The site on this globin domain-containing protein from Ascaridoidea posed a problem of mixed chemistry. Its helices presented aromatic and aliphatic side chains among polar and charged ones, so a binder had to cover hydrophobic surface without leaving the neighbouring polar groups short of partners. All structures and outcomes described here came from computation rather than experiment.

Target sequence: MYRLEYCNNLRPRCMDRLNARQRHIVQETFKVLDEDAAKAGLTIYARLLCKYPQYKNIWPQFRAIPDSSLVMSRELQMYGIVFMNAMRYIVDNIDNDEAIKEKIISIAGSHKKWGVHKTHIKNILVELLEVLCDRLRRNDPEVNDAWTVFIITLADLIDEVAN

Starting nanobody sequence: QVQLVESGGGLVQAGDSLRLSCAASGRTSSIDVMGWFRQAPGKERERVASINTNGDITDYADSVKGRFTISRDNAKRTLYLQMNTLKPEDTAVYYCAALEYFDWSYWGQGTQVTVSS

Residues were numbered sequentially along each chain, not by an antibody scheme. In the nanobody's CDR3, Y101 and F102 lay against the target helices, flanked by L99 and D103. CDR1 contributed D32 and V33, CDR2 contributed I57 and D59, and framework residue R47 formed a salt bridge with target E75. A script chose the substitutions, applying each set to the running best, initially the starting nanobody.

For N52H+F102Y, the prediction was much poorer binding. Binder N52 had only grazed target M78 and I81, whereas F102 had sat among target Y45, Q61, Y79, V82, F83 and W114. The variant could not be placed reliably, and this comparison alone did not separate the substitutions.

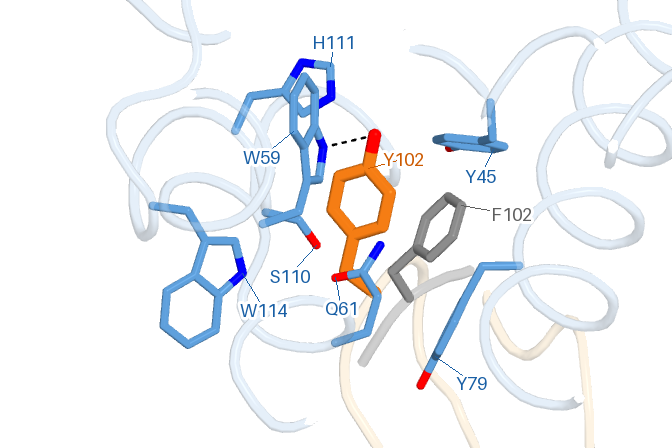
F102Y near target Y45, Y79 and W114, with the old side chain in gray, the new one in orange and target residues in blue. Only one of the repeated predictions is pictured each time, with dashes for its possible hydrogen bonds; the text goes by what most predictions agree on, which may be fewer bonds.

The binder with D32N+Y101L+D103E was predicted to fall far short of the running best. The original residues had hydrogen-bonded to target N85, H111 and S110, respectively, and Y101 had also contacted target A86, I107, S110 and W114. Leucine lacks tyrosine's ring and hydroxyl, a plausible cost, but no dependable structure emerged and no substitution could be singled out.

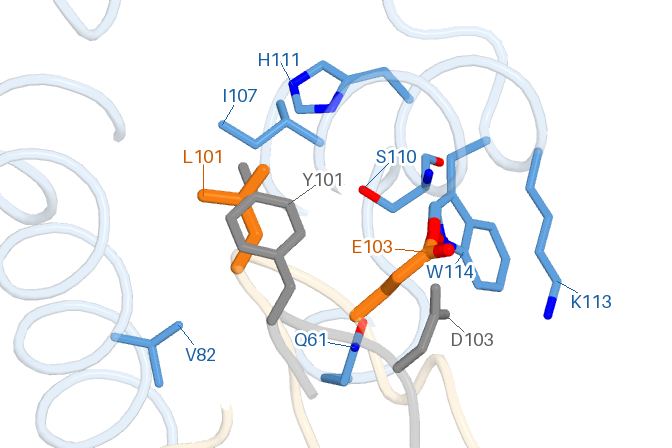
Y101L and D103E beside target I107, S110, H111, K113 and W114.

In the F102Y variant, the modelled interaction was roughly preserved, and the running best was retained. The ring kept most of its neighbours, while the tyrosine added hydrogen bonds to target Y45 and the backbone of Y79 and F83. These may only have repaid the cost of removing a hydroxyl from water. This tolerance implicated N52H in the earlier loss, alone or in combination.

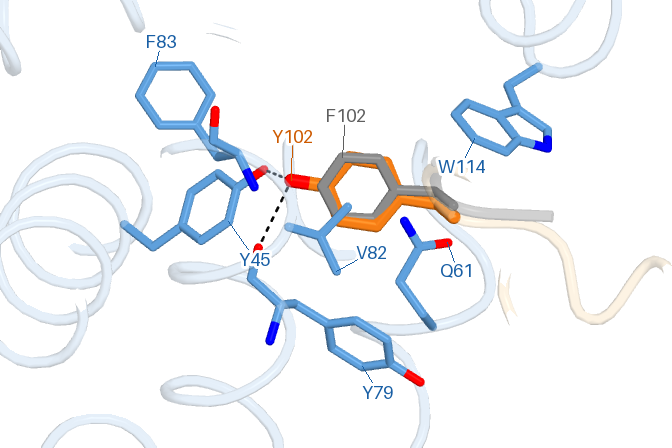
F102Y among target Y45, Q61, Y79, V82, F83 and W114.

The computed result for D32S was far weaker binding. Aspartate had rested against target V82 and hydrogen-bonded to N85. Serine, shorter and uncharged, may have been unable to maintain that link, although the variant's position was too uncertain to confirm this.

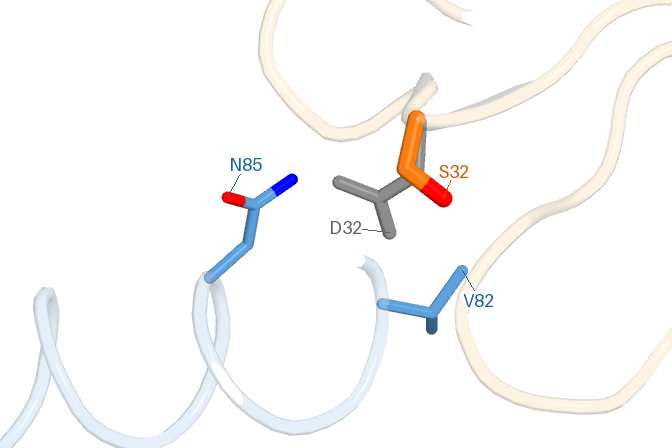
D32S overlaid on the earlier design's pose, beside target V82 and N85.

The binder with I57L+F102Y approximately matched the running best in predicted binding and was not carried forward. Leucine retained isoleucine's contacts with target Q77, M78 and I81 and also reached R74, while tyrosine again hydrogen-bonded to target Y45. The added contacts brought no evident advantage.

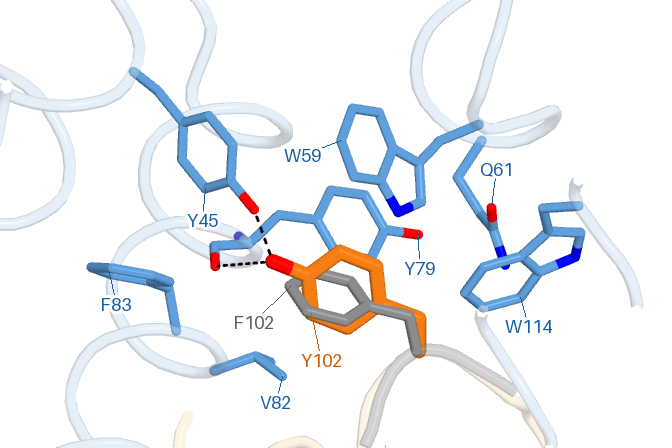
F102Y with target Y45, W59, Q61, Y79 and W114.

In the I51V+D59Y variant, the predicted interaction was weakened. Binder position 51 only brushed target M78 with either side chain. Tyrosine at 59 replaced a like-charge approach to target E75 with packing, but lost the contact with target R74. The aspartate's proximity to that arginine may have outweighed the repulsion, though I51V could also have contributed.

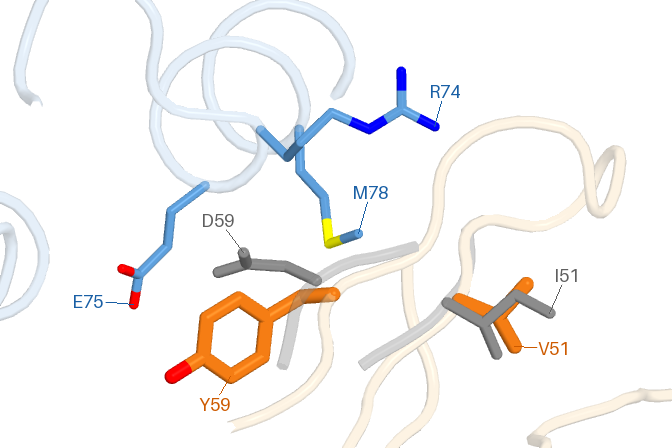
D59Y and I51V near target R74, E75 and M78.

For L99F+Y101W, the calculations indicated much poorer binding. Binder L99 had lain against target Y79, and Y101 had hydrogen-bonded to target H111. The larger side chains might have crowded the helices, and tryptophan also removed the phenolic hydroxyl, but no reliable complex was available to test either explanation.

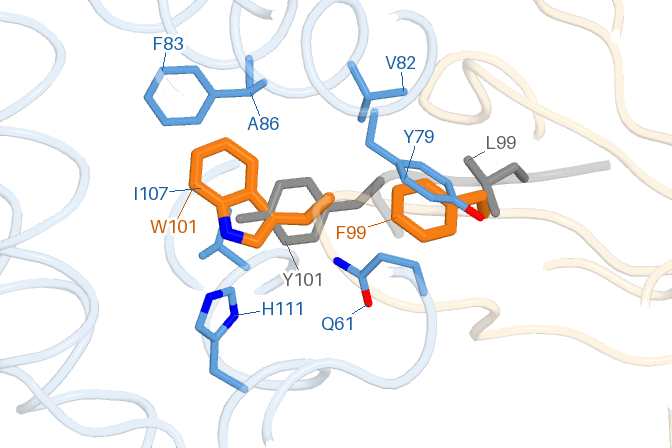
Y101W and L99F with target Y79, V82, A86, I107 and H111.

The binder with D32Y+D59V+F102M was predicted to underperform the running best by a wide margin. It gave up the aspartates that had met target N85 and R74, and put a flexible thioether where a ring had fitted among the target's aromatics. Its placement was unresolved, as was each substitution's share of the loss.

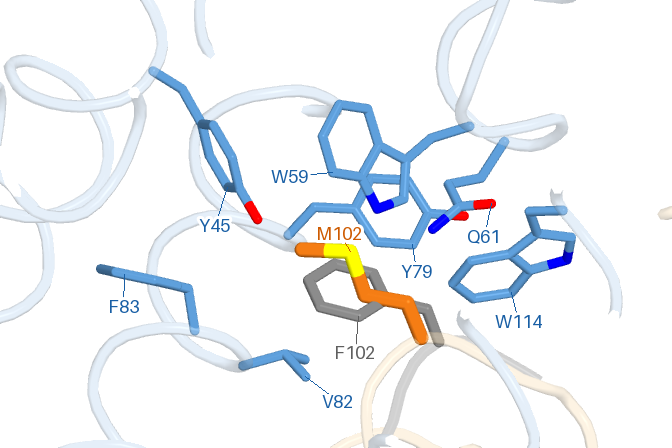
F102M among target Y45, Y79, F83 and W114.

In the S50L+N52Y+F102L variant, the modelled interaction was weakened. Two small residues at the fringe of target M78 became bulkier, while binder position 102 lost the ring that had met target Y79, F83 and W114. Without a trustworthy structure, both crowding and lost aromatic packing remained possible causes.

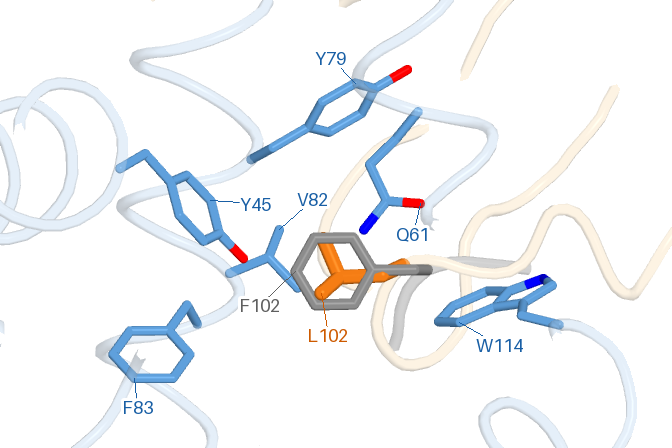
F102L beside target Y45, Y79, V82, F83 and W114.

For N52V+N54R+I57L, the prediction was greatly improved binding, and this variant became the running best. Valine settled against target I81, which asparagine had only skimmed, and L57 again reached target R74. Binder S50 and L99 gained contacts with target M78 and V82, respectively, although F102 lost target Y45. R54, at a position previously without a steady partner, approached the like charge of target R88. Better hydrophobic coverage around I81 was a reasonable explanation, but no substitution was isolated.

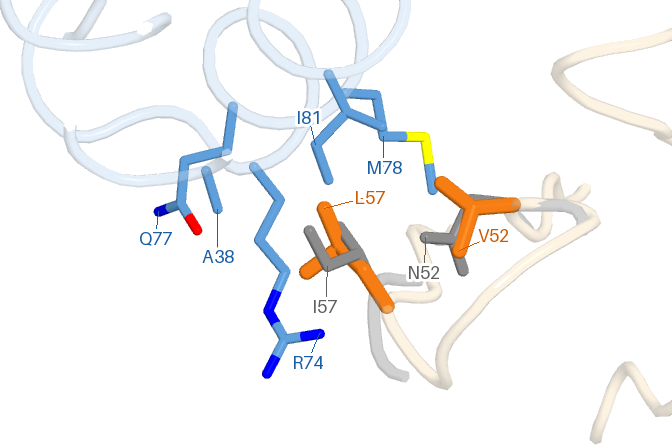
I57L and N52V near target R74, Q77, M78 and I81.

The binder with V33A+F102Y was predicted to outbind the running best and replaced it. Binder V33 had by then only marginal contact with target M78 and V82, and alanine still grazed M78. Tyrosine restored packing against target Y45 and hydrogen-bonded to it, while losing F83. Elsewhere, binder R47 regained its salt bridge, R54 packed against target R88, L99 shifted from target V82 to M78, and S50 left M78. Since F102Y had earlier been neutral, the gain could have reflected V33A, the altered CDR2 background, or both.

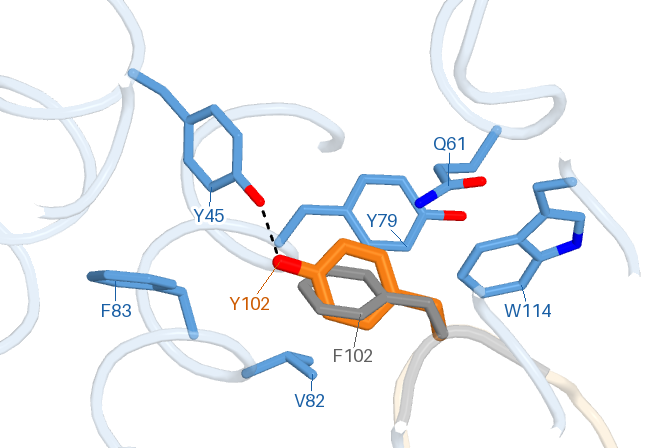
F102Y surrounded by target Y45, Q61, Y79, V82, F83 and W114.

In the D32N+Y102T variant, the computed interaction was severely weakened. Threonine was probably too small to span target Y45, Y79 and W114 as tyrosine had, and asparagine removed the charge beside target N85. No credible binding geometry was found, and either change could have been responsible.

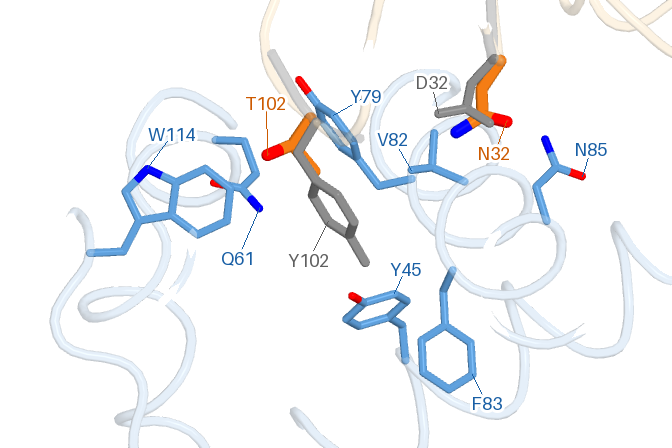
Y102T and D32N overlaid on the earlier design's pose, with target Y45, Y79, N85 and W114.

The predicted consequence of D32Y+V52A+Y101R was much poorer binding. The substitutions replaced the hydrogen-bond partners of target N85 and H111, shortened the side chain covering target I81, and introduced a charge where a ring had met target A86 and I107. Each was a plausible liability, but the complex could not be modelled with confidence.

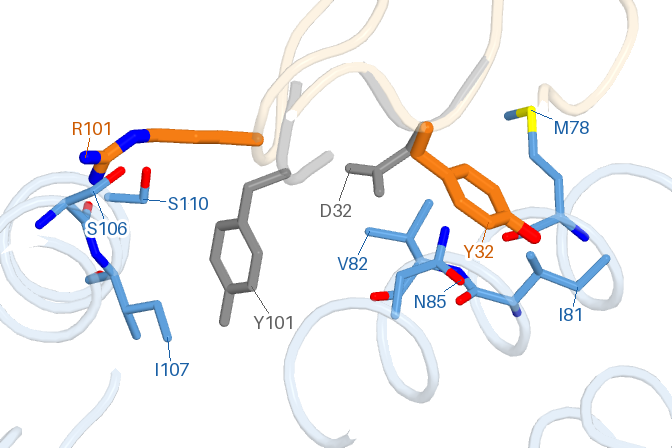
Y101R and D32Y overlaid on the earlier design's pose, near target V82, N85, I107 and S110.

The binder with D103E was predicted to bind better than the running best and took its place. Glutamate kept the salt bridge to target K113 and added packing against W114. Its extra methylene probably allowed contact with the indole while keeping the carboxylate within reach of the lysine.

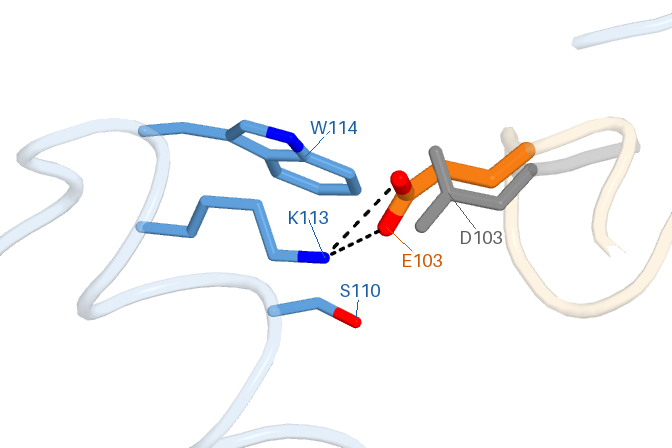
D103E beside target S110, K113 and W114.

In the L57W+W104I variant, the modelled interaction was greatly weakened. Binder L57 had fitted against target R74, Q77, M78 and I81, and binder W104 had rested on M78. Excess bulk at one position or lost coverage at the other might have explained this, though the variant had no well-defined pose.

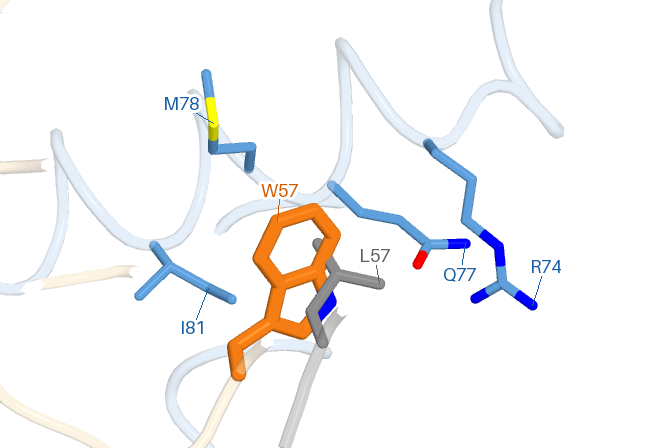
L57W near target R74, Q77, M78 and I81.

The best design overall carried V33A+N52V+N54R+I57L+F102Y+D103E. Its interface was modelled with confidence, and its predicted binding was far better than that of the starting nanobody.

Final sequence: QVQLVESGGGLVQAGDSLRLSCAASGRTSSIDAMGWFRQAPGKERERVASIVTRGDLTDYADSVKGRFTISRDNAKRTLYLQMNTLKPEDTAVYYCAALEYYEWSYWGQGTQVTVSS

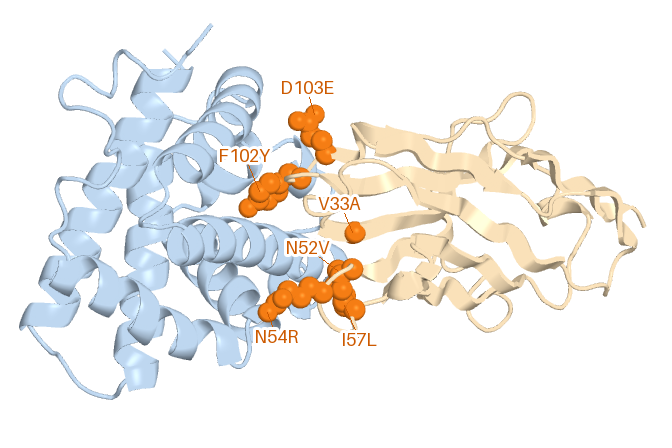
The whole final complex, with the target in pale blue, the binder in pale orange and side chains that differ from the start as orange spheres.

Taken together, the predictions favored a CDR3 with two aromatic residues followed by an acid: tyrosine at 101 against target I107 and H111, tyrosine or phenylalanine at 102 among target Y45, Y79 and W114, and glutamate at 103 reaching target K113 and W114. They also favored aspartate at 32 beside target N85, and moderately sized aliphatic residues at 52 and 57 over target I81, with binder L99 and W104 covering target M78.

The clearest change to avoid was replacing binder D32, since every variant that did so fared far worse in the calculations, although only D32S was tested alone. Replacing Y101, removing the ring at 102, or placing aromatic side chains at 52, 57 or 59 also accompanied weaker predicted binding, but these warnings rested on combined substitutions and were less certain.